# A nanobody against sulfopyruvate decarboxylase: changes at the interface

The target is sulfopyruvate decarboxylase from Archaea, an enzyme that converts sulfopyruvate to sulfoacetaldehyde; the chain shown may be one domain of it. The binder is a nanobody of 120 residues. Both are numbered sequentially along the chains given here, so the nanobody numbers follow no antibody scheme.

Target sequence: MKRVDILRVVLRVAVETKGFIISNIGFTSRELYHIGDRDANFYMLGSMGMCGSIALGLAVSLPAKKIIAIEGDGSILMNLGSLATAANIAPANLTILIVDNEAHSSTGFQPTFTAGVTDLAAVAEGAGIKDVATVHDVNELESKLSDALRSDNLTLIVAKSEKSWEDVPVIDLDPVKIKNRFISALRADSEE

Starting nanobody: QVQLQESGGGLVQAGGSLRLSCAASGSISLINEMGWYRQAPGKQRELLASITINGPIYYADSVKDRFTISRDNAKNTVYLQINSLKPEDTAVYYCNSLIFLPSGTAAAYWGQGTQVTVSS

The two are predicted to dock like this:
């Protein structure tokens, strides 16, 4: 799968389920912004490896909201301990999606350990996450992600991606505006 | 109120072609994405093709060389040209769109579906 096709599925499912997206630094956020920006998208502009931790905090604080974290394999490998934390808290409203292209796409496609011997789905299971899946195509992803957003379980999905990116501009949006509109969107959605 | 209206389905012989259309109408600020799904009896719905206003076109591997998606922005309409049809392509074909409303919210909309039947 191309990362842009993964991100389109995530955006569609998030809109259909009223989900909130926390998106990893770099090309993931730049591509998501280009594909379809909305107030319920939060783009990480720094702190590689923190996307899942921020999403976890939101899921705990806002149990009625559906939270989707989009991580890269390189980012999650920098903070594997976050998987153990997520597994032990197990918020029912969190879905973690790892875009695994076996490279650090935000740093020019340097190989990650998943190009070698590291299996992130196996690590997540070993950390205690009970609902883990690996998907290789868009229809598998849409099915698994839709099921995760309808379930009452923490779910982690590893989406196998090609080593590619779209030539998209950097996000031309004030980080303070990104934060403020996201907070406003979290508060305004009162339908459950 | 936003509505999606599909047309162009029908009965066709194997090897034939159809052109499906989906027109979006109503109070729309922006059509972000339009796409085509199908669902055959007893099978799960599958995404076939999609086109965004700003991004590349997606095709499922099962249809990549036979189906072509296109968009007429002036008419808020997406087309799916379906060529070299096989009996296995028999399904209900659904249009889906991700649309931004004037209120600033985004929503996903589905058409009612159009039947495509491919005879041998």
């Amino acid at each position: 799968m191309k990362r842009v096709d993964i991100l389109r599925v995530v955006l569609r499912v998030a809109v259909e389920t009223k989900g909130f997206i926390i998106s990893n630094i770099g090309f993931t956020s730049r591509e998501l912004y280009h594909i379809g920006d909305r107030d319920a998208n939060f783009y990480m502009l720094g702190s590689m490896g923190m996307c899942g931790s921020i999403a976890l905090g939101l899921a705990v604080s806002l149990p009625a909201k559906k939270i989707i974290a989009i991580e890269g394999d390189g980012s999650i490998l920098m903070n594997l301990g976050s998987l153990a934390t997520a597994a032990n808290i197990a918020p029912a409203n969190l879905t973690i999606l790892i875009v695994d292209n076996e490279a650090h796409s935000s740093t020019g496609f340097q190989p990650t350990f998943t190009a070698g011997v590291t299996d992130l789905a196996a690590v997540a299971e070993g950390a205690g996450i009970k609902d883990v899946a690996t998907v290789h195509d868009v229809n598998e992803l849409e099915s698994k992600l839709s099921d995760a957003l309808r379930s009452d379980n923490l779910t982690l999905i590893v989406a196998k991606s090609e080593k590619s990116w779209e030539d998209v501009p950097v996000i031309d949006l004030d980080p303070v505006k990104i934060k403020n509109r996201f907070i406003s969107a979290l508060r305004a959605d009162s339908e459950e | 109120q936003v509505q999606l209206q599909e047309s162009g389905g029908g009965l066709v012989q194997a090897g034939g072609s159809l052109r499906l259309s989906c027109a979006a109408s109503g109070s729309i600020s922006l059509i972000n994405e339009m796409g085509w799904y199908r669902q055959a009896p007893g099978k799960q719905r599958e995404l076939l093709a999609s086109i965004t206003i700003n991004g590349p076109i997606y095709y499922a591997d099962s249809v990549k060389d036979r189906f072509t998606i296109s968009r007429d922005n002036a008419k808020n309409t997406v087309y799916l040209q379906i060529n070299s049809l096989k009996p296995e392509d028999t399904a209900v074909y659904y249009c889906n769109s991700l649309i931004f409303l004037p209120s600033g919210t985004a929503a996903a909309y589905w058409g009612q579906g159009t039947q495509v039947t491919v005879s041998s």

No structure or outcome below is measured: a computational model predicts each interface and scores it, and the changes in binding are read from those scores.

The site on the target combines helical residues (Asp5, Arg8, Leu11, Arg12, Val15, Glu16, His34, Ile35, Val138, Asn139, Glu142 and Ser143) with loop residues (Lys18, Gly36, Asp37, Arg38 and Asp39). It therefore offers charges of both signs, with hydrophobic side chains among them.

In the starting model, CDR1 of the nanobody supplies Asn32, whose side chain hydrogen-bonds to the backbone of target Ile35, and Glu33, which forms a salt bridge with target Arg12. In CDR2, Thr52 and Pro56 lie against Arg8, Asn54 against His34, and Tyr58 against Asp5 and Val138. CDR3 places Leu98 on Leu11 and Val15, Phe100 on Asp37, Ala106 on Val15 and Ala108 on Glu16. Three framework residues also take part: Tyr37 hydrogen-bonds to Arg12 and Glu142, the backbone of Leu47 to Asn139, and Trp110 to Glu16.

Each mutant below is built from the best design so far and compared with it.

## 1. Ser50Tyr with Tyr58Asp

Two CDR2 residues change together. Ser50 makes only slight contact with target Arg8, while Tyr58 rests its ring on Asp5 and Val138. The mutant replaces the small Ser50 with a large aromatic residue, and the aromatic Tyr58 with a short acid.

The double mutant is inferior by the score, and the starting design remains the best design so far. The model gives no dependable placement for either new side chain. Asp58 would bring a negative charge towards the negative Asp5 and give up the tyrosine's ring, which may contribute to the loss. Because the two changes come together, neither can be held responsible alone.

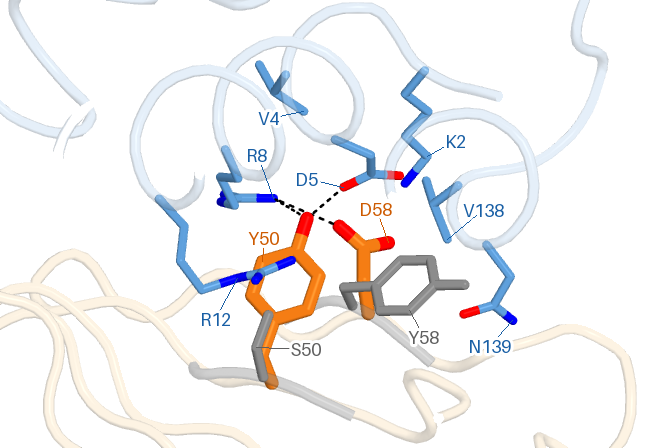
Ser50Tyr and Tyr58Asp in close-up, with the old side chains in gray, the new ones in orange and target residues, including Asp5, Arg8 and Val138, in blue. Throughout, dashed lines are the polar contacts of just the one model drawn; the text goes by what most predictions agree on, which may be fewer bonds.

## 2. Leu98Ala

Leu98 sits in CDR3, where its side chain lies against Leu11 and Val15 of the target, a hydrophobic contact on both sides. Alanine keeps the hydrophobic character but removes most of the side chain.

Computed binding goes down, so Leu98 stays. The predicted interface is too uncertain to show what Ala98 touches. The likely reason is size: alanine has much less surface with which to cover Leu11 and Val15.

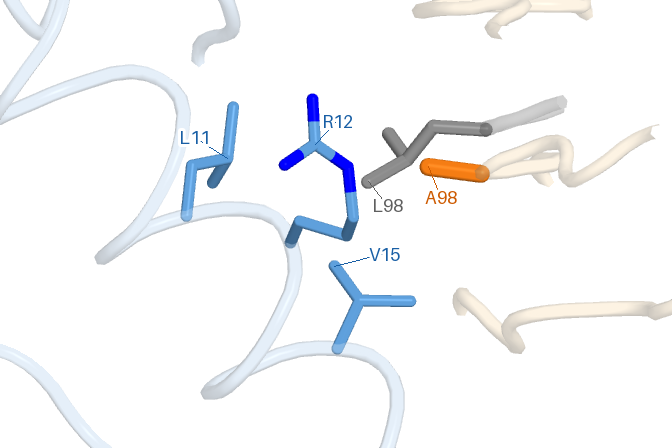
Leu98Ala in close-up, with target residues Leu11, Arg12 and Val15.

## 3. Phe100Leu

Phe100, also in CDR3, packs against the loop residue Asp37 of the target. Leucine in its place is still hydrophobic, but it is smaller and has no aromatic ring.

By the score this mutant is inferior, and Phe100 is retained. No reliable position emerges for Leu100, so its contacts cannot be compared with those of the phenylalanine. The smaller side chain may cover less of the loop, but this one result cannot separate the effect of size from that of the ring.

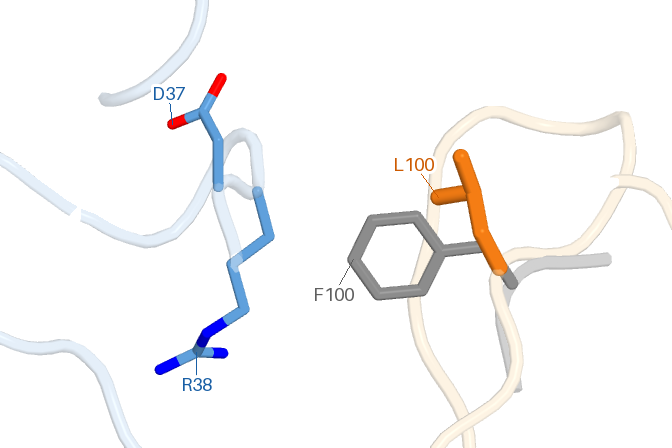
Phe100Leu in close-up, with target residues Asp37 and Arg38.

## 4. Ala106Thr

Ala106 is a small CDR3 residue in contact with target Val15. Threonine adds bulk and a hydroxyl group at the same point.

The change lowers computed binding, and the best design so far keeps its alanine. The model does not settle on a trustworthy arrangement for Thr106. A plausible reading is that a larger, more polar side chain fits less well against the hydrophobic Val15.

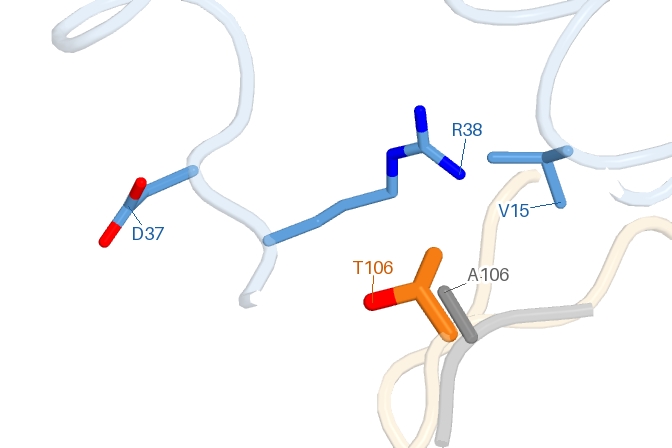
Ala106Thr in close-up, with target residues Val15, Asp37 and Arg38.

## 5. Asn32Leu

In CDR1, the side chain of Asn32 hydrogen-bonds to the backbone of target Ile35. Leucine is similar in size but wholly nonpolar.

The mutant scores as inferior, and Asn32 remains. Leu32 has no confidently predicted contacts. Its side chain cannot form a hydrogen bond, so the link to the backbone of Ile35 cannot be kept in the same form, and this probably accounts for some of the loss.

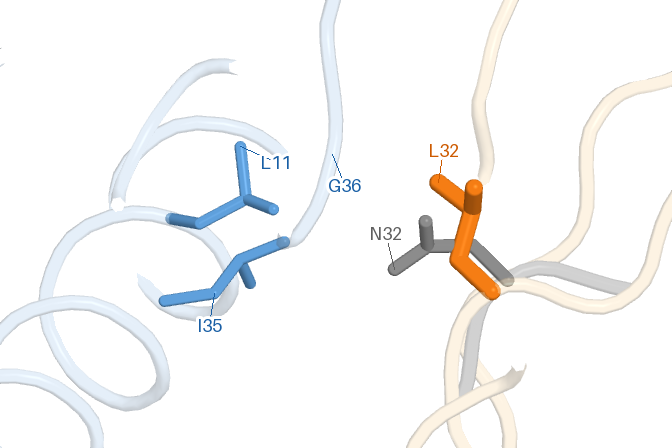
Asn32Leu in close-up, with target residues Leu11, Ile35 and Gly36.

## 6. Pro56Leu

Pro56 lies in CDR2. Its backbone hydrogen-bonds to target Arg8, and its ring packs against the same arginine. Leucine replaces the rigid ring with a flexible hydrophobic side chain.

This mutant is far superior by the score. It becomes the best design so far, and Leu56 is carried forward. Yet the new residue is in only light contact with Arg8 and Glu166, and the proline's hydrogen bond and packing are no longer seen. The local contacts therefore do not explain the large predicted gain.

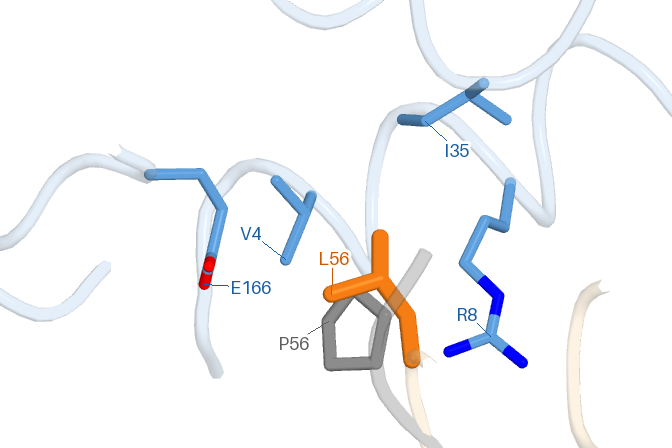
Pro56Leu in close-up, with target residues Val4, Arg8, Ile35 and Glu166.

## 7. Asn32Leu, with Leu56 present

The change of mutant 5 is now made in the design that carries Leu56. Asn32 still hydrogen-bonds through its side chain to the backbone of target Ile35, and leucine again replaces its polar group with a hydrocarbon one.

Computed binding goes down sharply, and the asparagine stays. As before, the model offers no firm placement for Leu32. The same inference holds in this second background: a nonpolar side chain cannot replace the hydrogen bond.

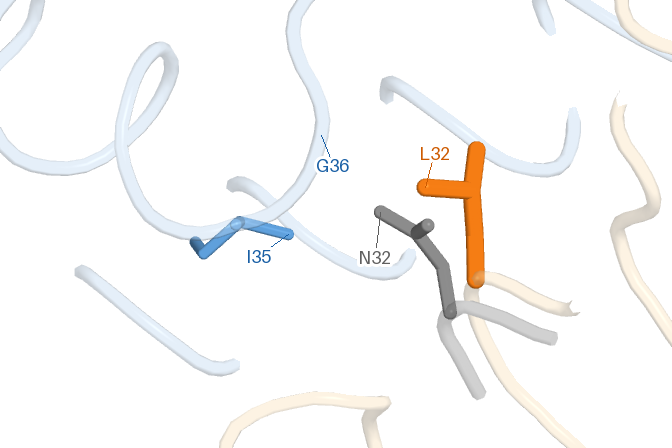
Asn32Leu in the design carrying Leu56, with target residues Ile35 and Gly36.

## 8. Leu56Val

Leu56 touches target Arg8 and Glu166 only lightly. Valine is also hydrophobic, but it is shorter and branches closer to the backbone.

By the score the valine mutant is far inferior, so Leu56 is kept. No confident interface is predicted around Val56. Its shorter reach may matter, although the leucine's own contacts are so slight that they give little support to any explanation.

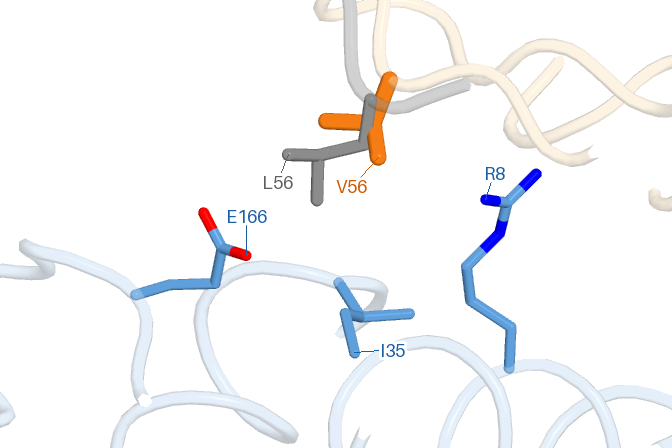
Leu56Val in close-up, with target residues Arg8, Ile35 and Glu166.

## 9. Asn96Tyr

Asn96, at the start of CDR3, just reaches target Arg12. Tyrosine is larger and aromatic, and it still carries a polar hydroxyl group.

The tyrosine mutant is superior, and it becomes the best design so far, with Tyr96 added to Leu56. Tyr96 hydrogen-bonds to Arg12 and also packs against it. The likely advantage is that one side chain combines a broad aromatic face, well suited to a positively charged arginine, with a group able to hydrogen-bond.

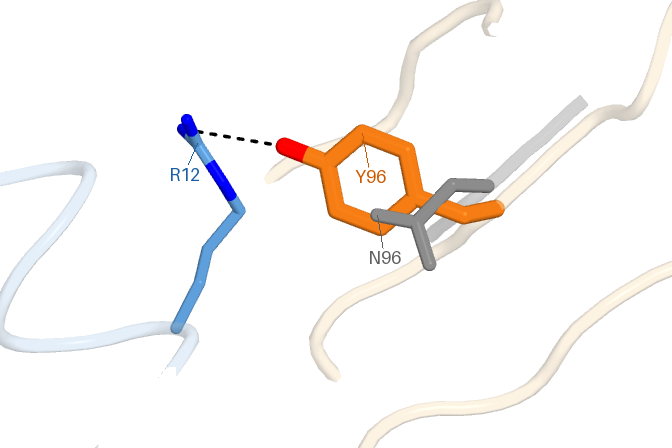
Asn96Tyr in close-up, with target residue Arg12.

## 10. Glu33Asp

In the current design, Glu33 of CDR1 forms salt bridges with two target arginines, Arg8 and Arg12. Aspartate carries the same negative charge on a side chain one carbon shorter.

Computed binding goes down, and Glu33 is retained. Asp33 keeps the salt bridge with Arg8 but loses the one with Arg12. The charge is unchanged, so the shorter reach is the probable cause.

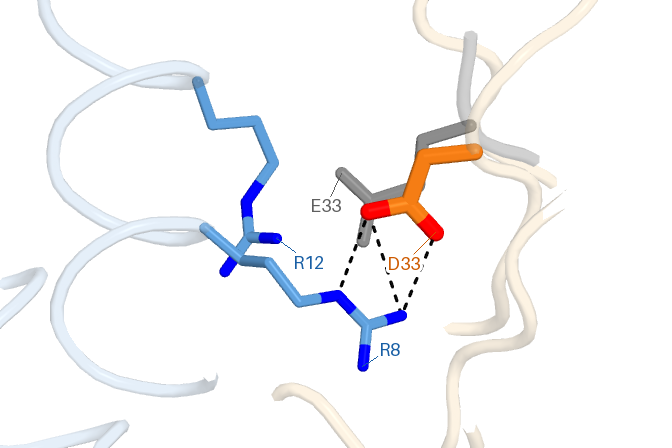
Glu33Asp in close-up, with target residues Arg8 and Arg12.

## 11. Leu56Phe

Leu56 now makes only a marginal contact with target Arg8. Phenylalanine is bulkier and aromatic, testing a larger hydrophobic side chain at this CDR2 position.

The mutant is far inferior by the score, and the leucine stays in place. Phe56 does pack against Glu166, but contacts disappear elsewhere: Phe100 no longer packs on Gly36, nor Ala106 on Val15. The added bulk may disturb the way the nanobody settles on the site, so that a local gain is outweighed by losses in CDR3.

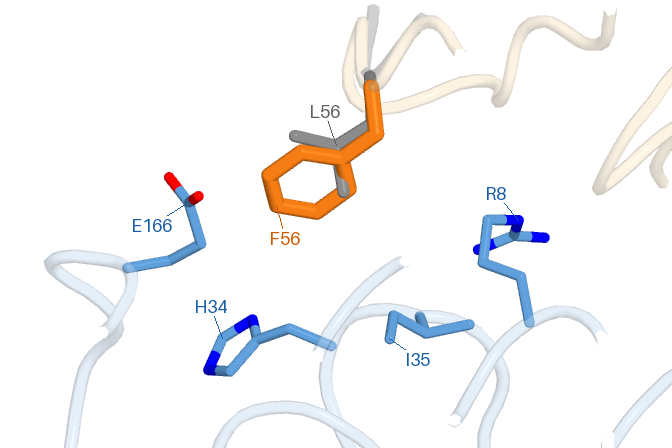
Leu56Phe in close-up, with target residues Arg8, His34, Ile35 and Glu166.

## 12. Asn32Glu

The side chain of Asn32 is still hydrogen-bonded to the backbone of target Ile35. Glutamate remains polar, but it is longer and negatively charged.

A large drop in computed binding follows, and Asn32 is kept. The contacts of Glu32 cannot be read with confidence. Since glutamate can also hydrogen-bond, polarity alone seems insufficient here; its extra length or its charge may be what suits the position poorly.

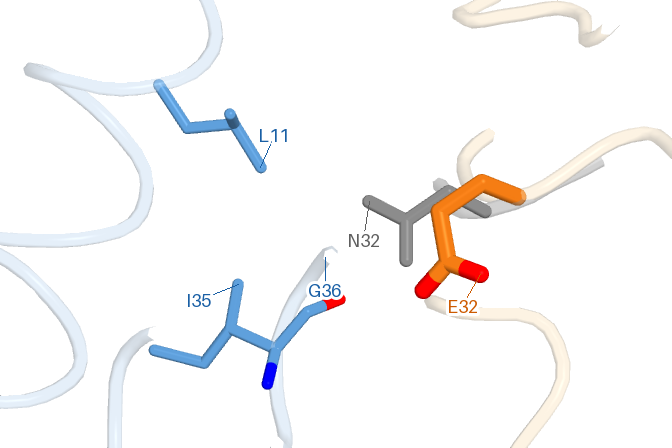
Asn32Glu in close-up, with target residues Leu11, Ile35 and Gly36.

## 13. Glu33Gln

Glu33 holds its salt bridges with Arg8 and Arg12 of the target. Glutamine has nearly the same size and shape but no charge.

The glutamine mutant is far inferior, so the acid remains. Both salt bridges are gone, and Gln33 makes only slight contacts with Arg8, Leu11 and Ile35. With size almost constant, the missing negative charge is the most likely reason.

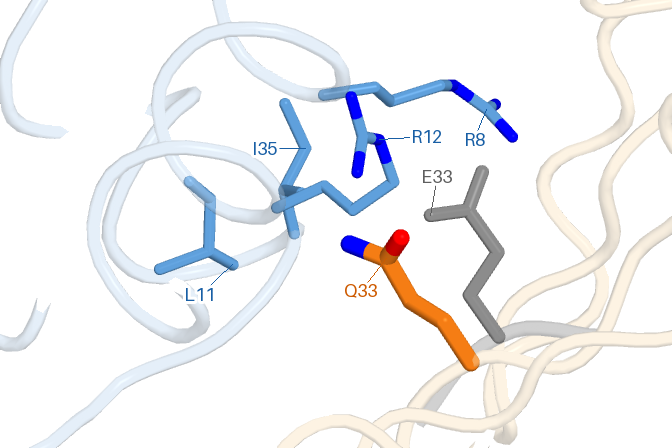
Glu33Gln in close-up, with target residues Arg8, Leu11, Arg12 and Ile35.

## 14. Leu101Tyr with Ala107Asp

Two CDR3 residues change together. Leu101 has no lasting contact with the target, and Ala107 comes only just within reach of Val15. Tyrosine brings an aromatic ring and a hydroxyl group to the first position, and aspartate brings a negative charge to the second.

The pair is superior by the score. Both changes are carried forward, joining Leu56 and Tyr96 in the best design so far. Tyr101 still has no lasting target contact, while Asp107 lightly touches Val15 and Lys18. Attraction between Asp107 and the positive Lys18 may help, but the contact is weak, and the shares of the two changes cannot be separated.

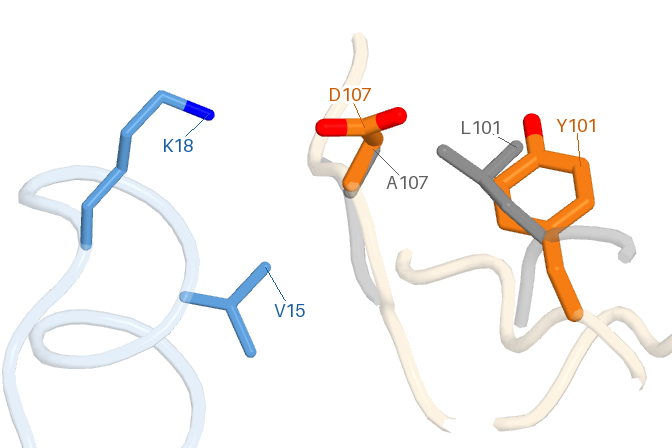
Leu101Tyr and Ala107Asp in close-up, with target residues Val15 and Lys18.

## 15. Phe100Gly

In the current design Phe100 packs against Leu11, Gly36, Asp37 and Arg38 of the target, a wider contact than in the starting model. Glycine removes the side chain altogether.

This mutant is inferior, and Phe100 stays. Gly100 has no lasting target contact. Elsewhere, Arg45 gains a salt bridge with Glu16, Asn54 a hydrogen bond to His34, and the backbone of Leu56 one to Arg8, while Asn32 loses its bond to the backbone of Ile35 and the backbone of Ser50 its bond to Arg8. The new contacts apparently do not compensate for the missing hydrophobic surface.

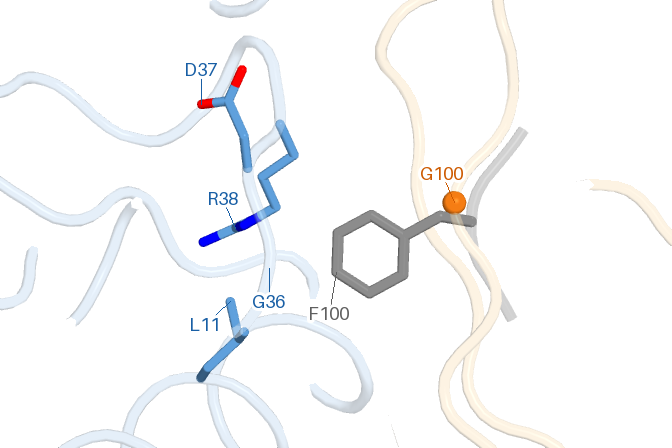
Phe100Gly in close-up, with target residues Leu11, Gly36, Asp37 and Arg38.

## 16. Phe100Ile

Phe100 again starts from its packing on Leu11, Gly36, Asp37 and Arg38. Isoleucine is smaller and not aromatic, but unlike glycine it keeps a substantial hydrophobic side chain.

The score is essentially unchanged, and the best design so far keeps Phe100. Ile100 packs on Gly36 and Asp37 but no longer on Leu11 or Arg38. It seems that a branched hydrocarbon side chain can cover enough of the loop here, without an aromatic ring.

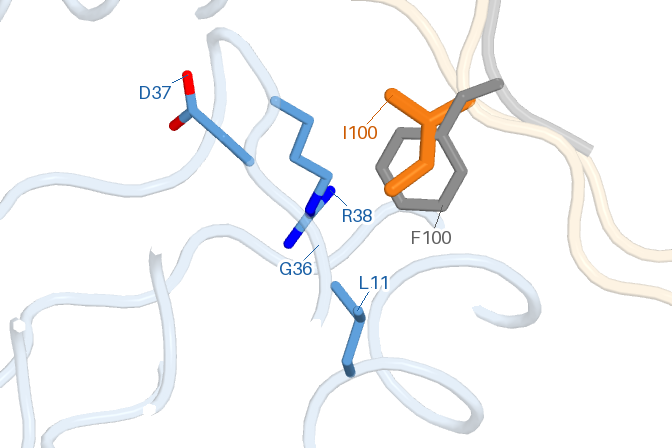
Phe100Ile in close-up, with target residues Leu11, Gly36, Asp37 and Arg38.

## 17. Glu33Ser

In the current model Glu33 forms its salt bridge with target Arg8 alone. Serine is polar but much shorter, and it is uncharged.

Computed binding falls by a large margin, and Glu33 remains. Ser33 has no lasting contact with the target. The backbone of Leu56 gains a hydrogen bond to Arg8, while that of Ser50 loses one. As with glutamine, the loss of negative charge next to an arginine is the probable cause.

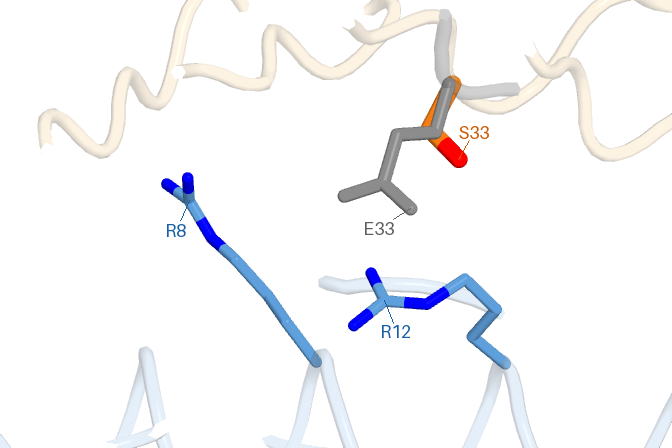
Glu33Ser in close-up, with target residues Arg8 and Arg12.

## The final design

The overall best is the design reached at mutant 14, with Pro56Leu, Asn96Tyr, Leu101Tyr and Ala107Asp. By the score it is far superior to the starting nanobody, and its interface is predicted with confidence. Whether it binds in reality is unknown.

Final nanobody: QVQLQESGGGLVQAGGSLRLSCAASGSISLINEMGWYRQAPGKQRELLASITINGLIYYADSVKDRFTISRDNAKNTVYLQINSLKPEDTAVYYCYSLIFYPSGTADAYWGQGTQVTVSS

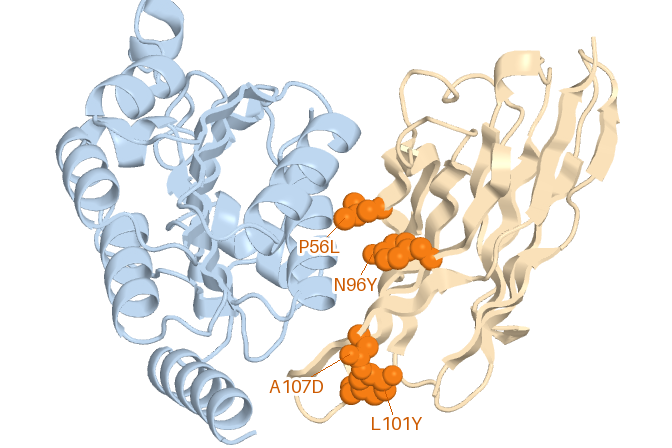
The whole final complex, with the target in pale blue, the nanobody in pale orange and the side chains that differ from the start as orange spheres.

## What this target wants from a binder

The predictions favor a negative charge facing Arg8 and Arg12. Glutamate at position 33 serves best: aspartate keeps the charge but is inferior, and the uncharged glutamine and serine are far inferior. Beside it, position 32 favors asparagine, whose side chain bonds to the backbone of Ile35. Neither a nonpolar leucine nor a longer, charged glutamate replaces it.

Tyrosine at position 96 is favored against Arg12, where it both packs and hydrogen-bonds. Leucine at position 98 suits the hydrophobic patch of Leu11 and Val15, and cutting it back to alanine costs predicted binding. Next to Val15, position 106 favors a small alanine over threonine.

Position 100 needs hydrophobic bulk against the loop around Asp37. Phenylalanine and isoleucine score alike in the later design, and glycine is inferior. Leucine is also inferior, but it was tried only in the starting design, so the comparison is not exact.

At position 56 leucine is strongly favored over proline, valine and phenylalanine, though its few contacts do not show why. The paired results call for more caution. Tyr101 and Asp107 help together, with an acid near Lys18 as a possible contributor; Ser50Tyr and Tyr58Asp hurt together, so an acid near Asp5 is a suspect rather than a proven fault.

Tyr37, Leu47, Thr52, Asn54, Ala108 and Trp110 also contact the target in the final model. None of them was varied, so their importance is suggested by their contacts alone. For further designs, the predictions favor keeping the acid at 33, the asparagine at 32 and the hydrophobic CDR3 contacts, and avoiding changes that remove charge opposite the arginines or add bulk where the fit is already close.